Antibody recognition of a bacterial DUF2283 domain-containing protein

A phenylalanine at the end of a run of charged loop residues marks the site studied on this bacterial DUF2283 domain-containing protein. Beside it lie strands bearing tyrosines, aliphatic residues and further acids. The binder was an antibody Fv.

Target sequence: MTIEYSKEADAIYVYFKEEFVAKSKEIEDGVVIDFDEKGQLIGIEVLDVSQRFSLSDIVNVNIENLPVEAVSK

Starting binder: VH: EVQLLESGGGLVQPGGSLRLSCAVSGITFSKYWMNWVRQAPGKGLEWIGIIYGDGTTYYATWAKGRFTISRDNSKNTVYLQMNSLRAEDTAVYYCARINNLPGFRRYIDLWGQGTLVTVSS VL: DIQMTQSPSSVSASVGDRVTITCQSSPSISSKFLSWYQQKPGKAPKLLIYEASKLQSGVPSRFSGSGSGTDFTLTISSLQPEDFATYYCGGYDIRNRGYTFGGGTKVEIK

Predicted starting complex, target first:
């Protein structure tokens, strides 16, 4: 999972996989979910990030309860 | 190979209407985003509008109300409907694919050969 | 809306010369959205450079791009006869979900 921030666009993109975006759905103004051709999640785009979050909200990522065996390969 | 082929251009009178088609082959058309771009003789490129995979459209301000983009995924075709045509709409019209990889990767990576529309009495 | 201003509008140069073309955006844009296109007379445009500096497959290494924010540059390090063309910058406008082009720069070989 990669989180990309663009100051110029005032946007973030959360990557779940590297696949062509077959379908996009705006679930609310400035929040878009991207899907592949099988309907599987590819990524999430959020616009107007400075109006929604502080920078500390987006630079601090915590993954709680992650299974150790899931990351050992 | 991927090909974009525009058609439907020709001579039309001022005030008239014309529908252009762009046939797309060599890809799974329904997952790609498409643009229309025009170029008046001796002039630069002018973006008209975009249609997304889900059919959502956005237009240049000057094109709103007169130009409509649609797609028929069963026919692998994008359309440009042009109404109330004026002499200044005389141009070569291109369809063009924009890269739709995840994130901020948005550039036009494939162009058709164009179709000429002439608006004249 | 994003506006792209190219300069110069035309340039006349000799084979082997270094040619520099600039594109200014107002407001600034991410380099990820900035591209350069080549159009030869009577032909459709083709992509040369994407994400401001990345070379499209099949494009000669004499082409390069640079810049960020408001100022972007296309450079041809050693002009060849086949580089006679018009060059356009283009940018994706994420806020308006649209696209825009610069006015173009015609490169003429003496």
């Amino acid at each position: 999972m990669t989180i990309e921030y663009s100051k110029e666009a005032d946007a973030i993109y959360v990557y779940f996989k590297e696949e062509f975006v077959a379908k996009s759905k705006e679930i609310e103004d400035g929040v878009v979910i991207d899907f592949d051709e099988k309907g599987q999640l590819i990524g999430i785009e959020v616009l107007d990030v400075s109006q929604r979050f502080s920078l500390s909200d987006i630079v601090n990522v915590n993954i709680e309860n992650l299974p150790v065996e899931a990351v050992s390969k | 190979e991927v090909q974009l082929l525009e058609s439907g251009g020709g001579l039309v009178q001022p005030g008239g209407s014309l529908r252009l088609s762009c046939a797309v082959s060599g890809i799974t058309f329904s997952k790609y985003w498409m643009n229309w771009v025009r170029q008046a003789p001796g002039k630069g490129l002018e973006w008209i509008g975009i249609i997304y995979g889900d059919g959502t459209t956005y237009y240049a301000t000057w094109a709103k109300g007169r130009f409509t983009i649609s797609r028929d995924n069963s026919k692998n075709t994008v359309y440009l409907q042009m109404n109330s045509l004026r002499a200044e709409d005389t141009a070569v019209y291109y369809c063009a694919r924009i890269n739709n990889l995840p994130g901020f990767r948005r550039y036009i990576d494939l162009w058709g050969q164009g179709t000429l529309v002439t608006v004249s009495s | 809306d994003i506006q792209m201003t190219q300069s110069p509008s035309s340039v006349s140069a000799s084979v082997g010369d270094r040619v520099t073309i600039t594109c200014q955006s107002s407001p600034s844009i991410s380099s990820k959205f900035l591209s350069w296109y080549q159009q030869k007379p009577g032909k459709a445009p083709k992509l040369l450079i994407y994400e401001a500096s990345k070379l499209q497959s099949g494009v000669p290494s004499r082409f390069s791009g640079s810049g960020s924010g408001t100022d972007f540059t296309l450079t041809i390090s050693s002009l060849q006869p086949e580089d006679f063309a018009t060059y356009y910058c283009g940018g994706y406008d994420i806020r308006n979900r649209g696209y825009t082009f610069g006015g173009g720069t015609k490169v003429e070989i003496k």

All structures and effects described here were computed, not measured. Numbering is sequential along each chain; binder residues carry the prefix VH or VL, and unprefixed residues belong to the target. Initially, CDR-H3 lay against Y13 and the E18 to V21 loop, CDR-H1 met F20, and basic VL side chains paired with target acids. Each variant was built on, and compared with, the best design so far, termed the baseline.

(1) After VH L101→I, VH P102→T, VL S30→A and VL I94→L, the modelled interface was plausibly more stable. In CDR-H3, VH I101 extended its reach from F20 to E18 and E19. VH T102 retained most of the proline's packing and added hydrogen bonds to the backbone of K17 and E19, plausibly because threonine offers hydroxyl and amide donors that proline lacks. VL A30 remained peripheral, while VL L94 kept L47 but lost A9. The mutations, whose separate shares were unknown, all entered the baseline.

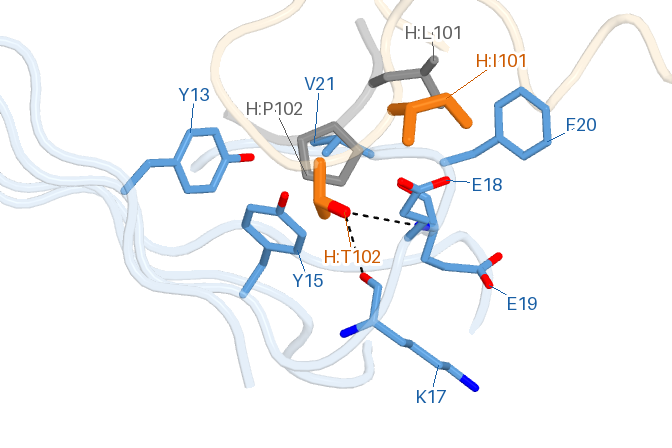
VH P102→T and VH L101→I beside Y13, Y15 and K17 to V21, with old side chains gray, new ones orange and target residues blue. Each close-up shows one of several predicted models, with close polar atoms joined by dashes; the text goes by what most predictions agree on, which may be fewer bonds.

(2) With VL L94→P, the binder was predicted to bind far less tightly. Leucine in this CDR-L3 position had rested on L47, whereas proline only grazed L47 and E45. VH F104 also lost its backbone hydrogen bond to E4. The short, rigid ring probably reached the strand poorly, and the leucine was retained.

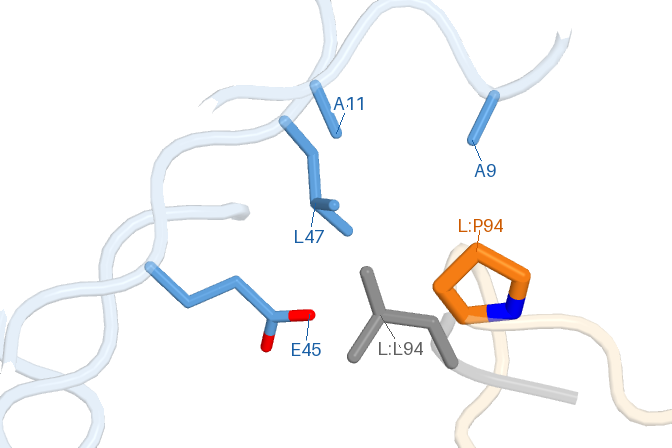
VL L94→P near A9, A11, E45 and L47.

(3) Once VH Y107→R, VL S31→T and VL K32→I were introduced, binding was expected to increase. In CDR-L1, VL T31 packed and hydrogen-bonded against helical E8, where serine had made no lasting contact, and VL A30 settled onto E8 and A9. VL I32 gave up the lysine's salt bridge to E4, and VH position 107 stayed off the target. The new grip on the helix may have outweighed the lost charge pairing. The set was carried forward.

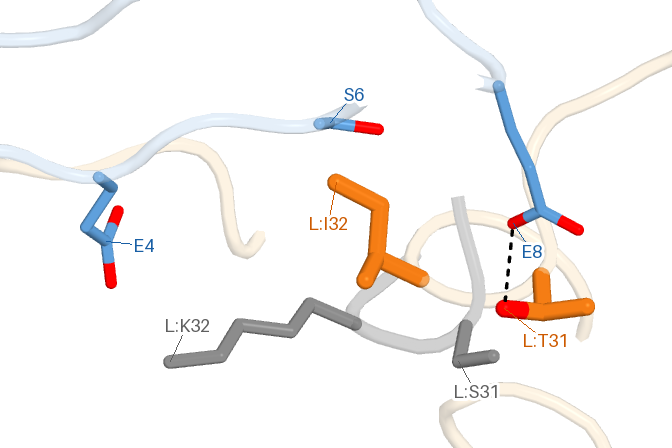
VL S31→T and VL K32→I near E4, S6 and E8.

(4) Carrying VH K31→H, VH F104→P and VL T31→D, the binder was predicted to fall far below the baseline. No reliable complex emerged. The original residues had engaged F20 and E37, the strand surface around A11 and Y13, and E8, respectively. Proline removed a broad aromatic face and aspartate risked repulsion from E8, though neither effect was isolated. The variant was discarded.

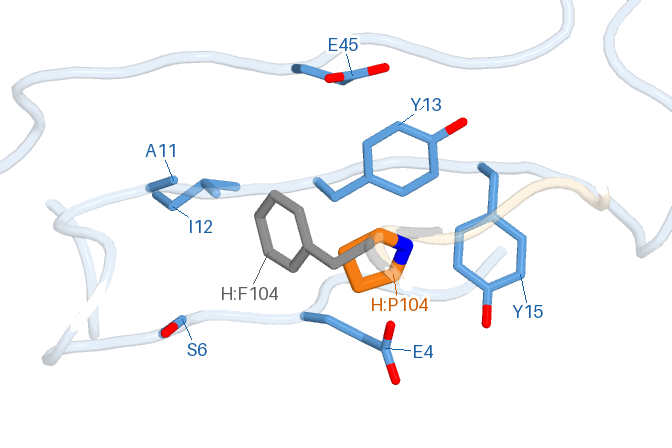
VH F104→P against E4, S6, A11, I12 and Y13.

(5) The variant VH G53→L, VH N100→M, VH G103→I and VH F104→N was predicted to be strongly affinity-lowering. Its placement on the target was uncertain. Methionine could not reproduce the side-chain hydrogen bond from VH N100 to the V21 backbone, asparagine was a small polar substitute for the ring on Y13, and both glycines gained bulk close to the target. Any of these could have contributed, and none was kept.

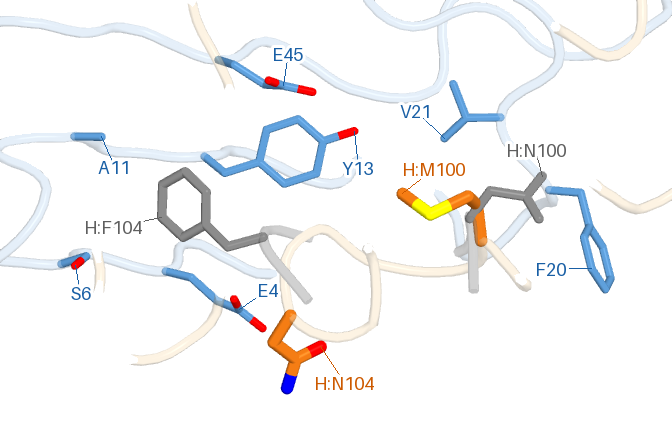
VH F104→N and VH N100→M near A11, Y13, F20 and V21.

(6) Calculations for VH I101→V, VH G103→E, VH R105→V and VH R106→K gave much weaker binding. The model did not settle on a dependable arrangement. The mutations shortened the side chain lying on F20, removed the arginine then paired with E4, and introduced an acid near E4. A less positive CDR-H3 plausibly suited this acidic surface poorly, and the baseline stood.

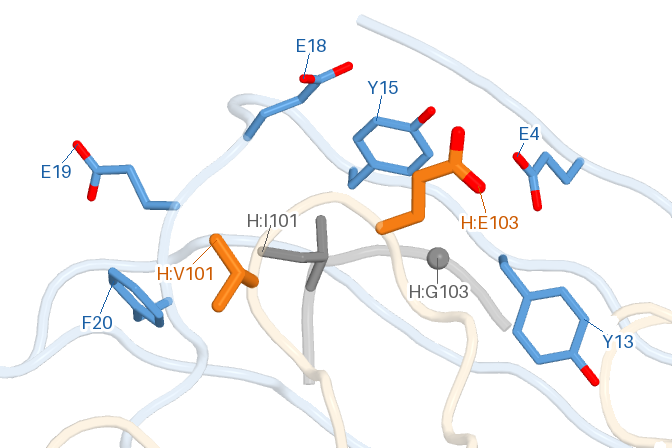
VH I101→V and VH G103→E near E4, Y13, Y15 and E18 to F20.

(7) Following VH Y32→L, VH I101→K and VH G103→R, the predicted interface was far less stable. VH R103 packed on Y15 and formed a salt bridge with E18. However, VH L32 only brushed F20, VH K101 lost the contacts with E18 and E19, and VH K31 parted from E37. The added charge pair apparently could not offset the poorer fit, and the variant was dropped.

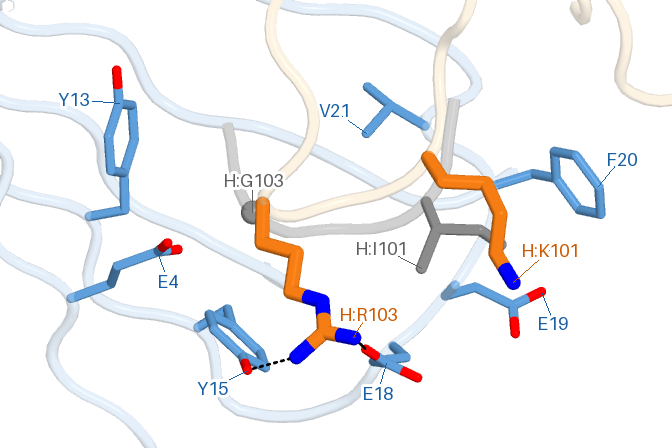
VH I101→K and VH G103→R near Y13, Y15 and E18 to V21.

(8) With VH D54→S, VH T102→S and VL R97→F, the binder was modelled as binding much less tightly. No trustworthy position was found for it. VH D54 in CDR-H2 had lain against A22 and K23, and VL R97 had paired with E45; both lost their charge. Serine also lacked the threonine methyl that probably aided packing among Y13, Y15 and I42. These losses were inseparable, and the baseline was unchanged.

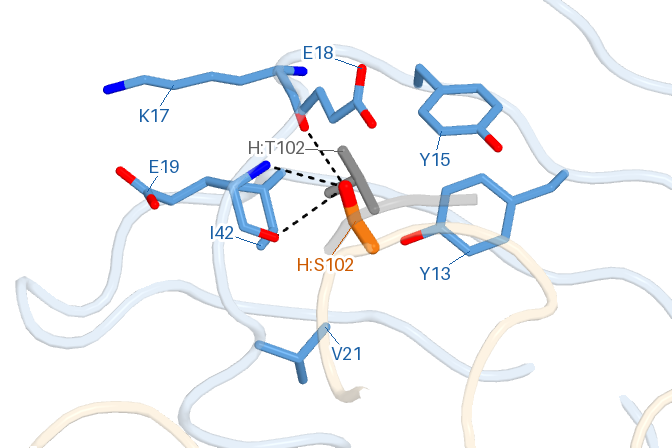
VH T102→S among Y13, Y15, K17, E19 and I42.

(9) When VH F104→E was considered alone, binding was expected to decrease sharply. The phenylalanine had covered E4, S6, A11, I12 and Y13. With glutamate the binder shifted, leaving the new acid near the like-charged E18 and pulling VL A30 off the helix. This suggested that the strand surface needed a large nonpolar group, consistent with the proline and asparagine variants. Phenylalanine stayed.

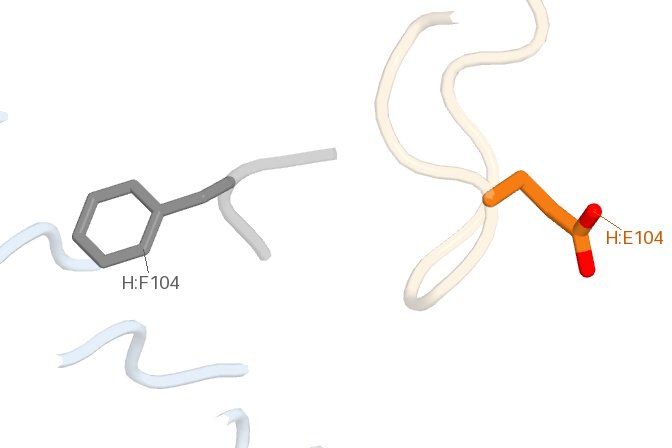
VH F104→E, with the old binder laid onto the new pose and no target residue close enough to draw.

(10) With VH Y32→N included, the binder was predicted to underperform the baseline. The CDR-H1 tyrosine had packed against F20, but asparagine held no persistent contact. A small polar group probably left that hydrophobic ring less well covered, and the mutation was not adopted.

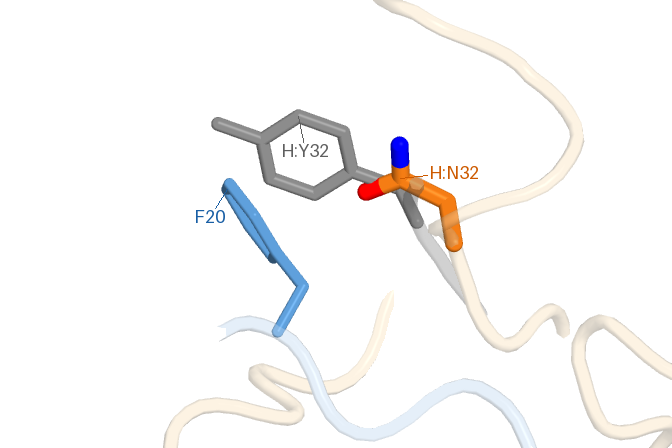
VH Y32→N beside F20.

(11) The combination VH Y32→F, VH N100→G and VL I32→V was classed as affinity-lowering in the prediction. VH F32, although aromatic, did not hold F20. VH G100 preserved the main-chain hydrogen bond with V21 but lacked the side-chain one, and VH W33 also lost V21. VL V32 lay clear of the target. New salt bridges to E18 and E45 seemingly failed to compensate for the looser hold on the loop, so the baseline remained.

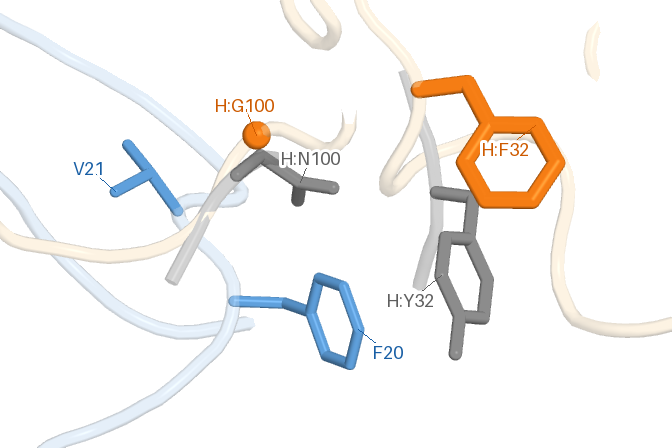
VH N100→G and VH Y32→F beside F20 and V21.

(12) For VH Y32→I, the computed binding was essentially unaltered. Isoleucine also lost F20, but VH I27 now packed on that ring, while VH R105 engaged Y15 and E18. Such compensation may explain the difference from asparagine: covering F20 seemed to matter more than which residue did so. Without a gain, tyrosine was kept.

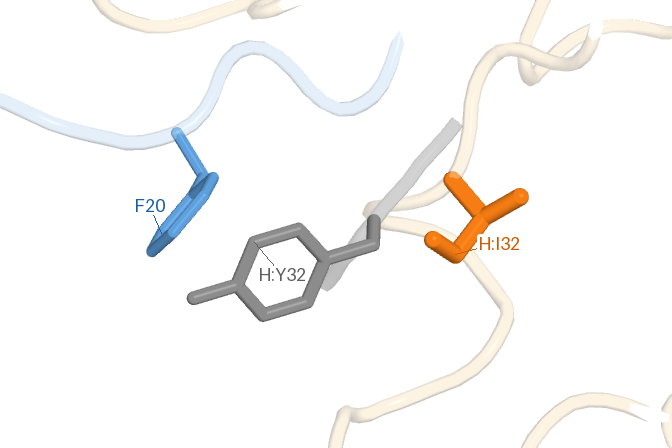
VH Y32→I beside F20.

(13) After VH I101→F, VH T102→S, VH G103→A and VL A30→S, the modelled interface was much less stable. VH F101 preserved the isoleucine's contacts, but VH S102 lost Y13, I42 and the hydrogen bond to K17. The binder shifted, VH F104 left A11 and I12, and VL S30 no longer lay on the helix. Lost methyl groups or crowding by VH A103 may have unseated it. The variant was set aside.

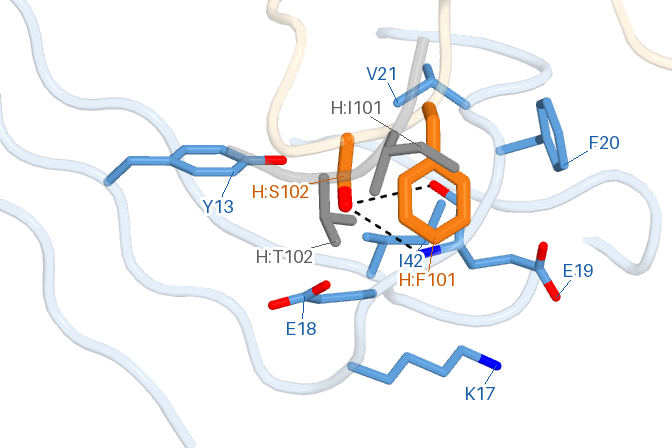
VH T102→S and VH I101→F near Y13, K17 to V21 and I42.

(14) With VH D54→S, VH N100→P, VH G103→S and VL L94→F, the binder was predicted to hold the target far less tightly. The binding geometry could not be established. Proline lacked the donors with which VH N100 could bond to V21, while the other mutations altered residues beside K23, Y13 and L47. No single cause could be assigned, and none was retained.

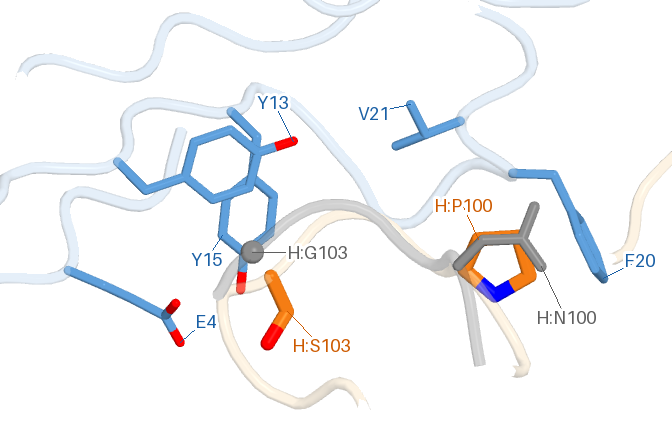
VH N100→P and VH G103→S near E4, Y13, Y15, F20 and V21.

(15) Once VH D54→S, VH Y58→D and VH G103→L were combined, binding was expected to fall steeply. The model offered no credible complex. VH Y58 had made no stable contact, but VH D54 had adjoined K23, and leucine added bulk where glycine skirted Y13 and Y15. Crowding was one possible cause, and the baseline was preserved.

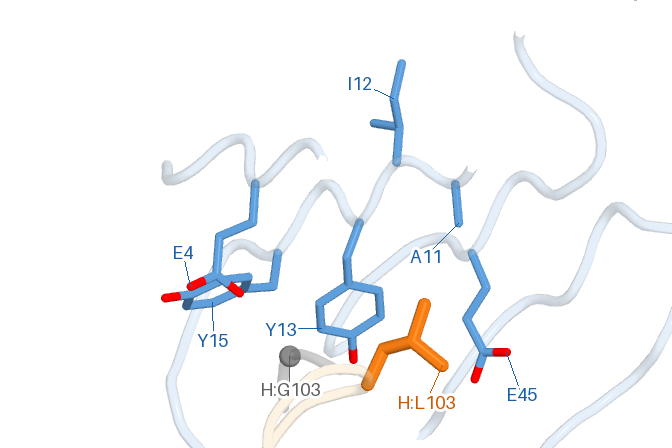
VH G103→L near E4, A11, Y13 and Y15.

(16) Bearing only VH G103→F, the binder was predicted to trail the baseline by a wide margin. Again no reliable placement resulted. The glycine had only lightly touched E4, Y13 and Y15, yet every variant replacing it, even with alanine, fared much worse. This isolated case suggested that CDR-H3 needed either the clearance or the backbone freedom of glycine, which was kept.

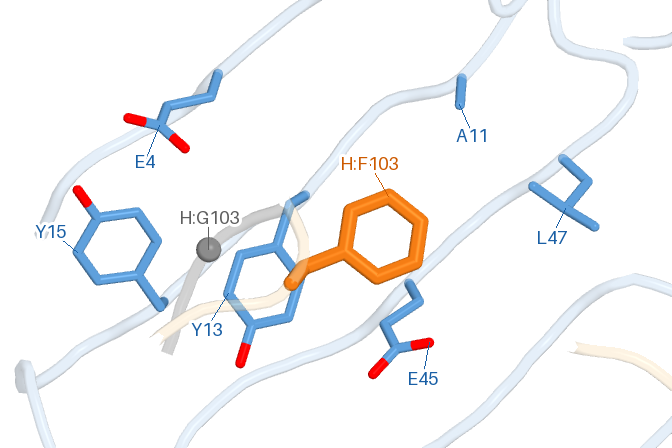
VH G103→F near E4, A11, Y13, Y15 and L47.

(17) The variant VL F33→L was predicted to be affinity-enhancing. Phenylalanine in this CDR-L1 position had only skimmed A9, and leucine made no lasting target contact. The contacts therefore did not explain the gain, although an indirect effect on loop shape was possible. The mutation joined the baseline.

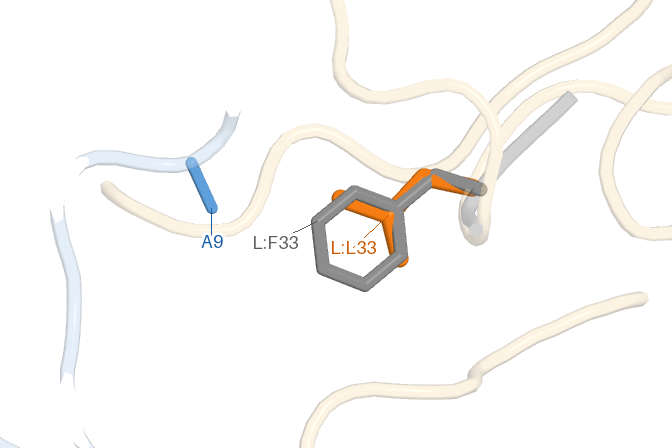
VL F33→L near A9.

(18) Calculations for VH K31→H gave about the same binding. Histidine kept the packing on F20 and replaced the salt bridge to E37 with a hydrogen bond and packing. A formal charge thus seemed dispensable here, and the large loss in variant 4 more likely arose from its other mutations. Lysine was retained.

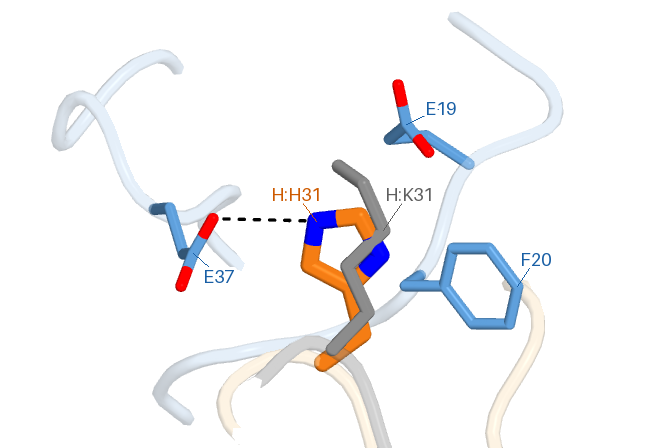
VH K31→H near E19, F20 and E37.

The best design was variant 17, predicted to bind far better than the starting antibody and with a confidently modelled interface. It carried VH L101→I, P102→T and Y107→R, together with VL S30→A, S31→T, K32→I, F33→L and I94→L.

Final binder: VH: EVQLLESGGGLVQPGGSLRLSCAVSGITFSKYWMNWVRQAPGKGLEWIGIIYGDGTTYYATWAKGRFTISRDNSKNTVYLQMNSLRAEDTAVYYCARINNITGFRRRIDLWGQGTLVTVSS VL: DIQMTQSPSSVSASVGDRVTITCQSSPSIATILLSWYQQKPGKAPKLLIYEASKLQSGVPSRFSGSGSGTDFTLTISSLQPEDFATYYCGGYDLRNRGYTFGGGTKVEIK

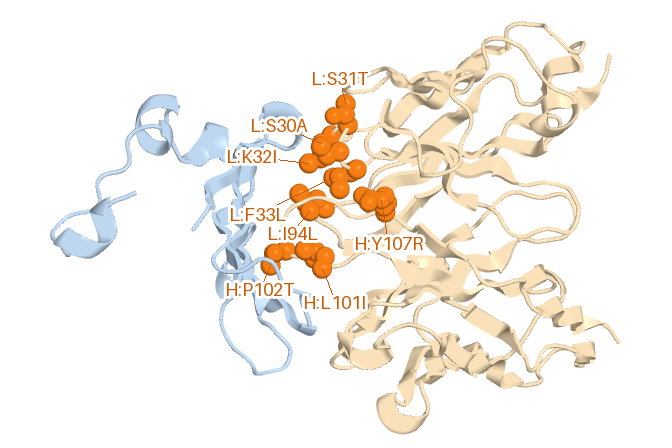
The final complex, with the target pale blue, the binder pale orange and side chains differing from the start shown as orange spheres.

Overall, the predictions favored an interface centred on CDR-H3, with an aromatic ring at VH 104 on the A11 to Y13 strand and glycine at VH 103. Threonine at VH 102 and asparagine at VH 100 supplied hydrogen bonds to the target's loop backbone, although their support came from combined mutations. F20 was best kept covered by hydrophobic groups such as VH I101 and VH Y32, while E37 accepted either lysine or histidine at VH 31. In VL, the favored designs placed alanine and threonine at positions 30 and 31 against the helix, leucine at 94 against L47, and leucine at 33, away from the target. The predictions disfavored side chains at VH 103, an acid at VH 104, proline at VL 94 and asparagine at VH 32, and extra salt bridges did not rescue variants that lost close packing.